Engineer: A lone tryptophan stands out in this site on bacterial tRNA-specific adenosine deaminase. We start from a 94-residue minibinder.

Target: MREAIAAARQAPAHGDVPIGAVLLDASGVVVGAGHNTVERDGDATAHAELHALRQASATLGDKFVGGTLVVTIEPCTMCAGAAVLARVDRIVFGAAEPKTGAVVSLWDVVRDPRLNHRIEVLGPWDLSDQVAAECGELMRTFFRTLR

Starting binder: DRELREDLRLIRRIARKVESPRIRRELRELARELRRRSRSFEELSDELLDIAREWAREAAENYDYYDNWEEDYAIADDFSALRRRFRRRAARQQ

Structure prediction before any mutation:
């Protein structure tokens, strides 16, 4: 999670919401990383999770990346669906997303029994108090400063 | 009991922040069940998750999504913190 948080902190420099993601292989090595670049790139789909998945696929030479997607905030439906397509084994997220969250909060699009691949999900309730608080503070601080 | 007092403090903090009378009522019932010790922490965790999902759905349906971002993230974080406390105790029971 620490690398995902560090990635997230880069996004506000270009006016983006501070969301960061890494993909870890089975050995815990980072094989993909990204942060939110929606505003920077002018691309509504330029989410941290997609950057991490795309980079991991390039690094591994495989469209099916496996491993653990670690993200500072709960994935939306687009990114949750992308993780299923990439055959991610586990998602770990640091803070719940009540407005768009698609693995726990509003939907569950990665564990539905109709899927041909299902993903294990760990949330802020599975993390240390400090790590979960840090992820939550990223979002709260960013929106507080826009007032 | 110190753990119980902290759990109840978090429940009251969430209840003060949510605007829905229905969600507040469910939180009060959760507090009552917690005091009675009538449910396992696994069951309490699942019940809390259901309450949080109901709150998120109401927030998403009735919102100008512009004005309450900081407050909604704070509520979500409080739900997550309380659930973390319940899941830790559920794990110790196994």
């Amino acid at each position: 999670m620490r690398e995902a948080i560090a990635a997230a902190r880069q996004a506000p420099a270009h006016g983006d919401v501070p969301i960061g993601a890494v993909l870890l292989d089975a050995s815990g090595v980072v094989v993909g990383a990204g942060h939110n670049t929606v505003e920077r790139d002018g691309d509504a789909t330029a989410h941290a999770e997609l950057h991490a998945l795309r980079q991991a696929s390039a690094t591994l030479g495989d469209k099916f990346v496996g491993g653990t997607l670690v993200v500072t905030i709960e994935p939306c439906t687009m990114c949750a669906g992308a993780a299923v397509l990439a055959r991610v084994d586990r998602i770990v997220f640091g803070a719940a997303e009540p407005k768009t969250g698609a693995v726990v909060s509003l939907w569950d699009v990665v564990r539905d029994p109709r899927l041909n691949h299902r993903i294990e999900v760990l949330g802020p309730w599975d993390l240390s108090d400090q790590v979960a608080a840090e992820c939550g503070e990223l979002m709260r601080t960013f929106f507080r400063t826009l007032r | 009991d110190r753990e119980l007092r902290e759990d109840l403090r978090l429940i009251r903090r969430i209840a003060r922040k949510v605007e829905s009378p229905r969600i507040r009522r469910e939180l009060r019932e959760l507090a009552r069940e917690l005091r009675r010790r009538s449910r396992s922490f696994e069951e309490l965790s699942d019940e809390l998750l259901d309450i949080a999902r109901e709150w998120a759905r109401e927030a998403a349906e009735n919102y100008d999504y512009y004005d309450n971002w900081e407050e909604d993230y704070a509520i979500a974080d409080d739900f997550s913190a309380l659930r973390r406390r319940f899941r830790r105790r559920a794990a110790r029971q196994q």

How do they meet?

Analyst: All structures and outcomes here are computed, not measured. The binder's fourth helix runs past that tryptophan, the target's Trp125, and on to its Phe143. The third helix faces the target loop containing Pro98 and Lys99.

Engineer: True or false: p.Ala56Ser weakens the binder's predicted hold.

Analyst: False, it is predicted to strengthen it. In the third helix, alanine rests against the target's Pro98. Serine keeps that contact and also reaches Ser105, so a small polar group seems to suit this loop. The mutation is carried forward.

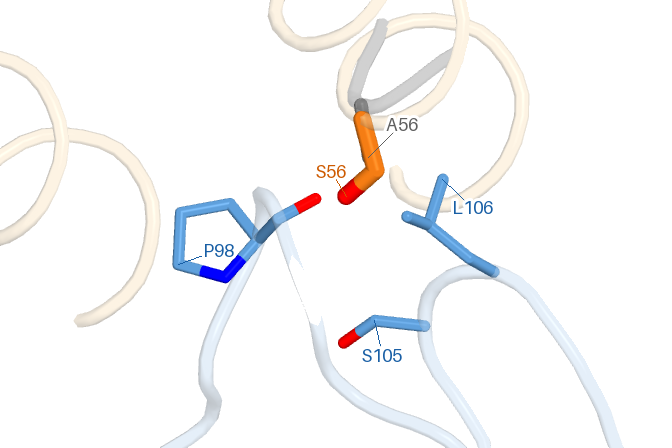
The binder's p.Ala56Ser near Pro98, Ser105 and Leu106, with the old side chain gray, the new one orange and target residues blue. These views use one predicted model apiece and draw its polar contacts as dashes; the discussion ignores those that don't recur across predictions.

Engineer: Are p.Ala76Arg, p.Asp77Asn and p.Arg84Leu together predicted to improve on the best design so far?

Analyst: No, a large step backward, with no reliable binding arrangement. All lie in the fourth helix. Before, Ala76 touches the target's Pro98, Asp77 grazes its Arg140, and Arg84 engages its Pro124 backbone, Trp125 and Asp129. Leucine cannot form a salt bridge, and arginine may crowd the proline, but the effects are inseparable.

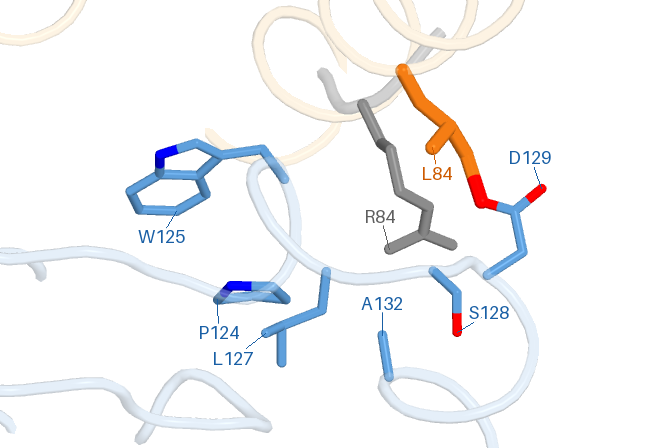
The binder's p.Arg84Leu near the target's Pro124, Trp125 and Asp129.

Engineer: What is the expected outcome of p.Glu29Arg?

Analyst: Probably unchanged binding. Neither side chain at this second-helix position holds a contact with the target. The binder's Ser56 picks up the target's Leu106 without evident benefit, and the mutation is set aside.

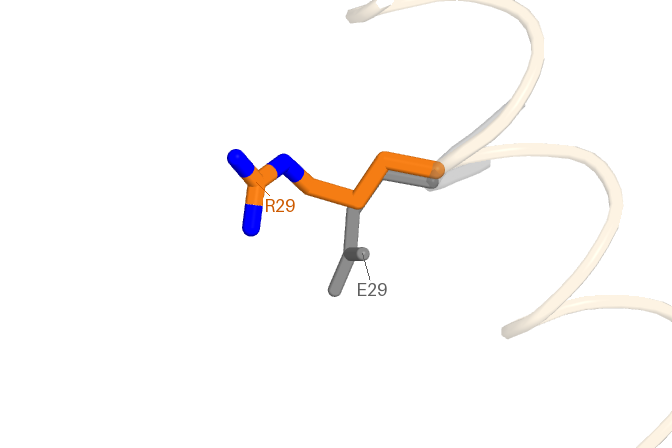
The binder's p.Glu29Arg, with no target residue close enough to draw.

Engineer: Quick check on p.Ala74Ser, p.Ala76Gly and p.Arg83Ile: gain, loss or wash?

Analyst: A predicted loss. Along the fourth helix, position 74 still skims the target's Arg140 and position 83 still meets its Trp125, but Gly76 lets go of its Pro98. The binder's Leu49 gains Trp125, while its Arg87 loses the target's Asp126. Glycine removes a methyl and tends to loosen helices, a plausible but unisolated cause.

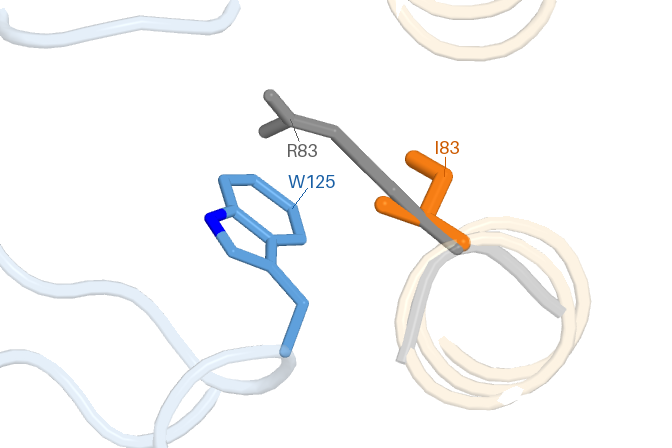
The binder's p.Arg83Ile beside the target's Trp125.

Engineer: How does the p.Tyr63Ile mutant compare with the best design so far?

Analyst: It is modelled to bind about equally. This loop tyrosine lies against the target's Lys99, which isoleucine only brushes, and the binder's Arg53 nears the like-charged target Arg111. The ring seems dispensable, though it stays.

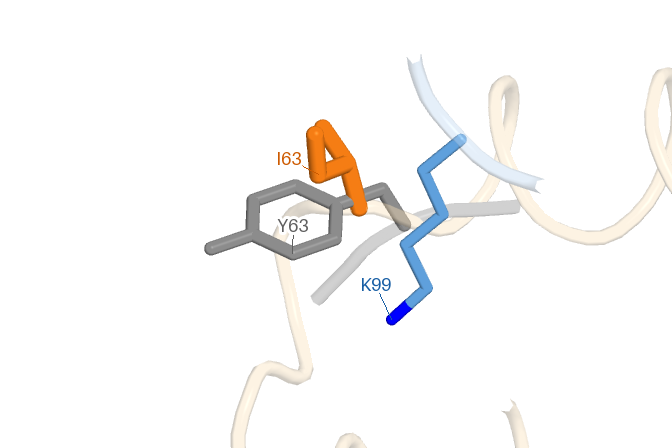
The binder's p.Tyr63Ile beside the target's Lys99.

Engineer: True or false: combining p.Arg53Phe, p.Asn68Lys and p.Ser80Lys weakens predicted binding.

Analyst: True, greatly, and the binder's placement becomes uncertain. Previously, third-helix Arg53 hydrogen-bonds to the target's Val104 backbone, which a phenyl ring cannot do. In the fourth helix, Asn68 is just within reach of the target's Arg147, and Ser80 nestles against its Pro124 and Trp125. The lysines might bring repulsion and crowding, respectively.

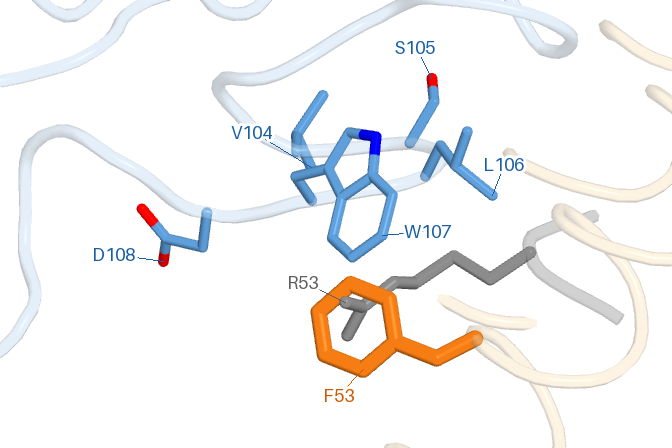
The binder's p.Arg53Phe near the target's Val104, Ser105 and Leu106.

Engineer: Is p.Arg87Ile a predicted improvement?

Analyst: No, roughly equal. Late in the fourth helix, isoleucine keeps arginine's contact with the target's Trp125 but gives up the salt bridge to its Asp126. The binder's Ser56 again gains the target's Leu106. The bridge apparently adds little.

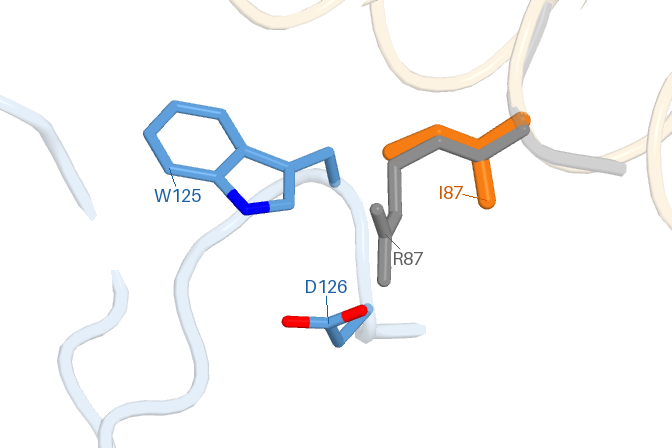
The binder's p.Arg87Ile near the target's Trp125 and Asp126.

Engineer: What should we expect from p.Arg53Phe, p.Ala59Val and p.Ala76Phe?

Analyst: Probably much diminished binding, with no trustworthy fit. Arg53's hydrogen-bonding side chain goes again. Third-helix Ala59 and fourth-helix Ala76, beside the target's Lys99 and Pro98 respectively, both grow. Crowding at that loop is plausible, but no mutation can be blamed individually.

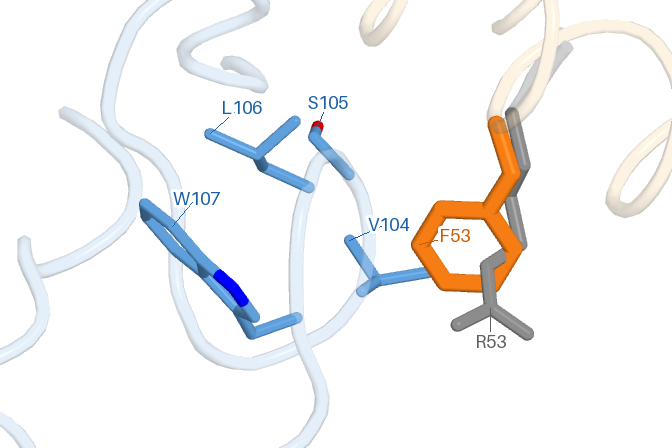
The binder's p.Arg53Phe alongside the target's Val104 to Trp107.

Engineer: Gain, loss or wash for p.Leu49Ile?

Analyst: A predicted loss. Third-helix leucine lightly touches the target's Val104, and isoleucine does not. So faint a contact hardly explains it; branching nearer the backbone may disturb the binder's own packing.

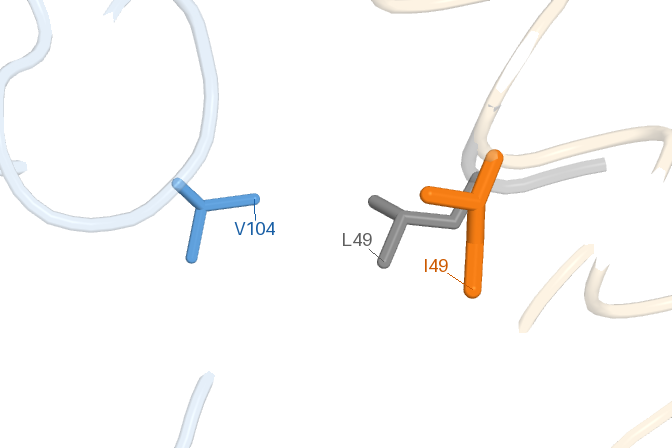
The binder's p.Leu49Ile near the target's Val104.

Engineer: Describe binding with p.Glu29Arg, p.Asn68Ser and p.Trp69Tyr.

Analyst: It is predicted to be tighter than for the best design so far. Early in the fourth helix, Ser68 trades a glancing contact with the target's Arg147 for a hydrogen bond to its Lys99. Tyr69 lies against Lys99 and Phe143, as tryptophan does. The binder's Ala59 backbone and Ala60 also engage Lys99, and its Arg84 settles against the target's Asp129.

Arg29 makes no steady contact and is neutral alone, so the smaller pair probably lets the binder close around the lysine, though their shares are unknown. All three are carried forward.

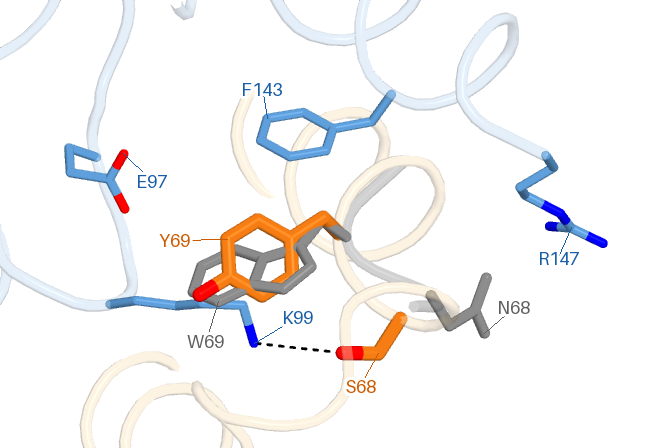
The binder's p.Trp69Tyr and p.Asn68Ser near the target's Glu97, Lys99, Phe143 and Arg147.

Engineer: True or false: p.Tyr73Asn makes a weaker binder in the predictions.

Analyst: True, far weaker. This fourth-helix tyrosine fits among the target's Ile73, Glu97, Pro98, Met139 and Phe143, and hydrogen-bonds to Glu97. Asparagine merely skirts the target's Ala96 and Arg140. The binder's Tyr69 shifts to Met139 and, with Ala59 and Ala60, loses Lys99. The ring appears to fill a largely hydrophobic pocket and anchor its neighbours.

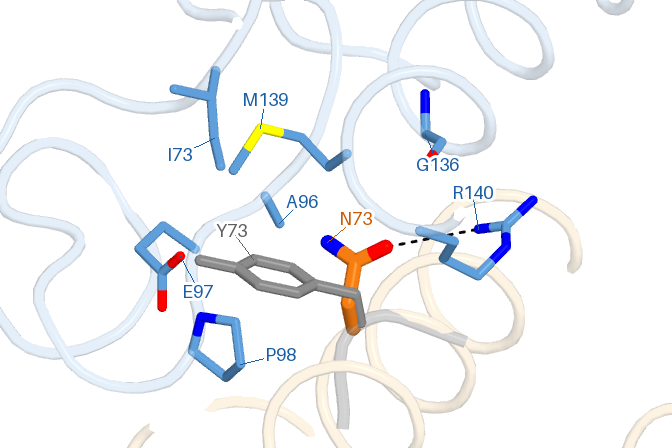
The binder's p.Tyr73Asn among the target's Ile73, Ala96, Glu97, Pro98, Met139 and Arg140.

Engineer: Does p.Arg87Lys improve predicted binding?

Analyst: No, it is about level. Lysine, also long and positive, preserves both the contact with the target's Trp125 and the salt bridge to its Asp126.

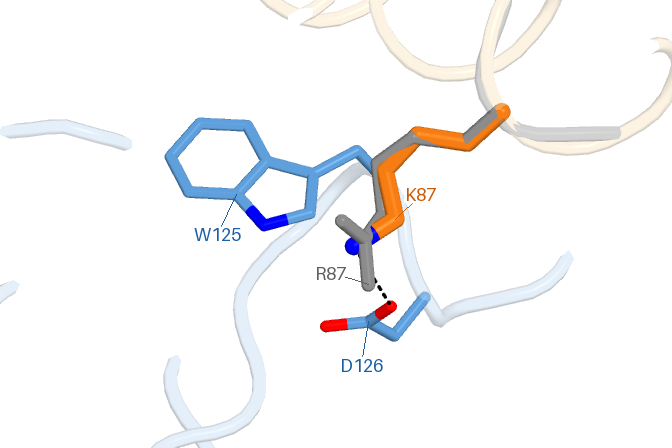
The binder's p.Arg87Lys near the target's Trp125 and Asp126.

Engineer: What is expected of p.Ala59Glu?

Analyst: Probably diminished binding. The backbone hydrogen bond from this third-helix position to the target's Lys99 disappears. The binder's Ala60 also loses Lys99, and its Ser56 loses the target's Ser105. Despite the opposite charge nearby, glutamate may be too large for so close an approach.

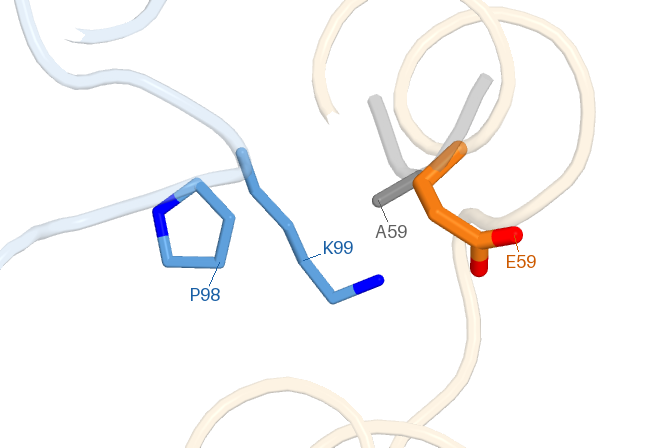
The binder's p.Ala59Glu near the target's Pro98 and Lys99.

Engineer: And p.Arg87Gln: gain, loss or wash?

Analyst: A predicted wash. Glutamine holds neither the target's Trp125 nor its Asp126. With isoleucine and lysine also neutral, this position seems to contribute little. Arginine stays.

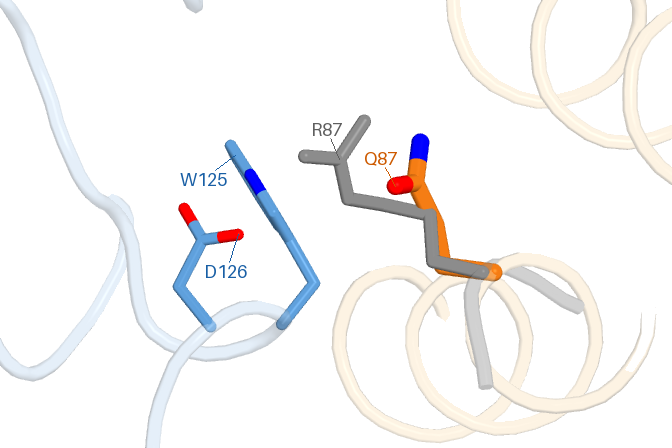
The binder's p.Arg87Gln near the target's Trp125 and Asp126.

Engineer: How does a mutant with p.Ala60Ile, p.Tyr73Asp and p.Arg88Tyr compare?

Analyst: It is predicted to bind far more weakly, with no dependable orientation. Third-helix Ala60, against the target's Lys99 and Leu106, gets bulkier, and fourth-helix Arg88 loses the charge that pairs with the target's Asp129. Aspartate replaces the pocket's ring with a negative charge near the target's Glu97. Given the asparagine result, that could suffice, but it is not isolated.

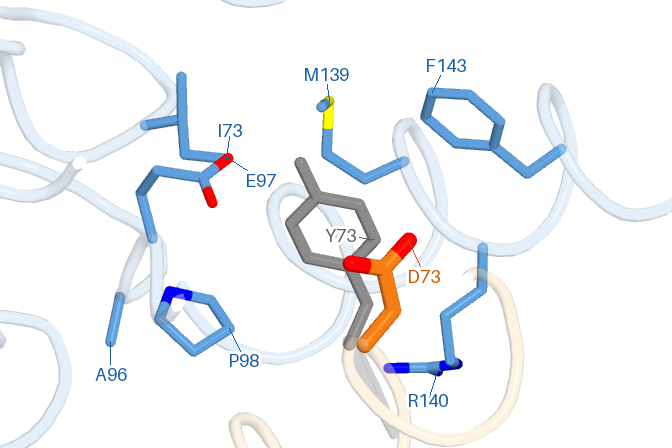
The binder's p.Tyr73Asp, laid onto the earlier design's pose, among the target's Ile73, Glu97, Pro98, Met139 and Phe143.

Engineer: True or false: p.Arg57Gln, p.Tyr69His and p.Arg84Asn together weaken predicted binding.

Analyst: True, by a wide margin. Third-helix position 57 grazes the target's Leu106 either way. His69 loses the target's Phe143 and scarcely reaches its Lys99. Asn84 keeps Trp125 and hydrogen-bonds to the target's Asp129 and Leu127 backbone, but gives up the salt bridge and the Pro124 bond. The binder's Ser56 slips off Ser105, and its Ala59 and Ala60 off Lys99. Both ends of the interface seem to suffer.

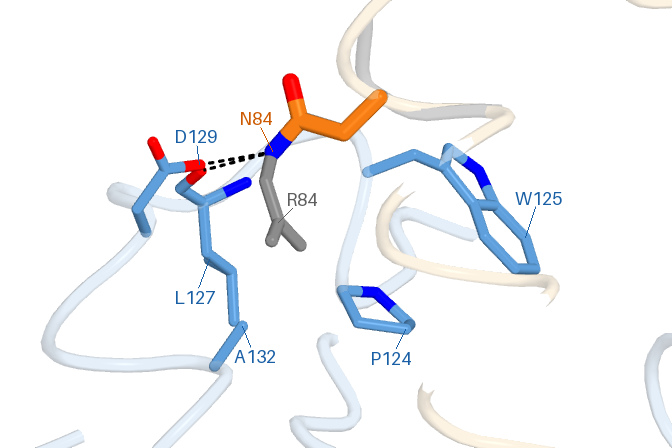
The binder's p.Arg84Asn near the target's Pro124, Trp125, Leu127 and Asp129.

Engineer: Is p.Tyr65Asp predicted to beat the best design so far?

Analyst: Yes, an improvement, and it is kept. Neither residue at this loop position holds a target contact, but the binder's nearby Asp67 gains a salt bridge to the target's Arg147. The effect looks indirect, perhaps through loop shape or added negative charge near a basic patch.

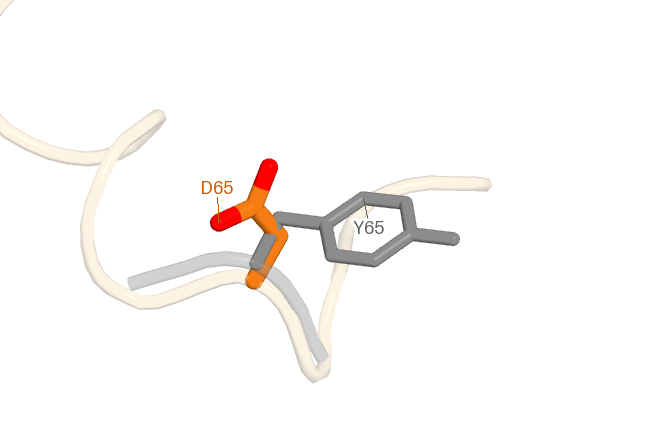
The binder's p.Tyr65Asp, with no target residue close enough to draw.

Engineer: Which design is best overall?

Analyst: The one carrying p.Glu29Arg, p.Ala56Ser, p.Tyr65Asp, p.Asn68Ser and p.Trp69Tyr. It is predicted to bind far better than the start, with a confidently modelled interface.

Final binder: DRELREDLRLIRRIARKVESPRIRRELRRLARELRRRSRSFEELSDELLDIAREWSREAAENYDDYDSYEEDYAIADDFSALRRRFRRRAARQQ

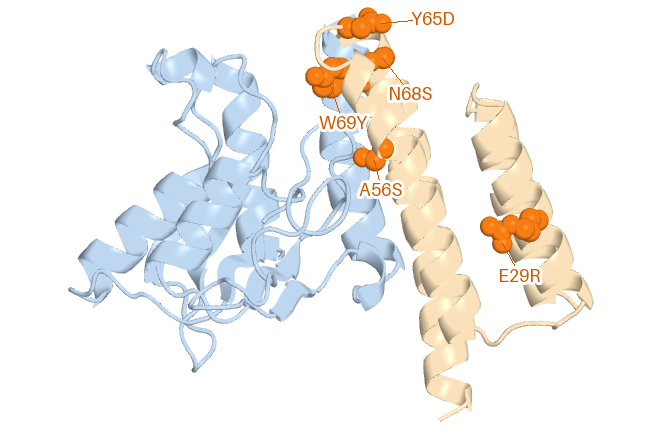
The final complex, with the target pale blue, the binder pale orange and side chains that differ from the start as orange spheres.

Engineer: What does this target want from a binder?

Analyst: The predictions favor tyrosine at binder position 73, filling the pocket by the target's Pro98, Met139 and Phe143 and bonding to its Glu97. Around the target's Pro98 and Lys99, they favor small binder residues, Ser56, Ala59, Ala60, Ser68 and Ala76, alongside Tyr69 and the negative Asp72. The binder's acidic Asp67, Glu70 and Asp77 complement the target's Arg147, Arg144 and Arg140, and aspartate helps at binder position 65.

They also favor keeping the binder's Leu49 and, on evidence from combined mutations only, Arg53 for the target's Val104 backbone and Arg84 for its Trp125 and Asp129. Binder positions 29, 63 and 87 look tolerant. They disfavor short polar residues at 73, glutamate at 59 and, less certainly, added bulk against the target's Pro98 loop.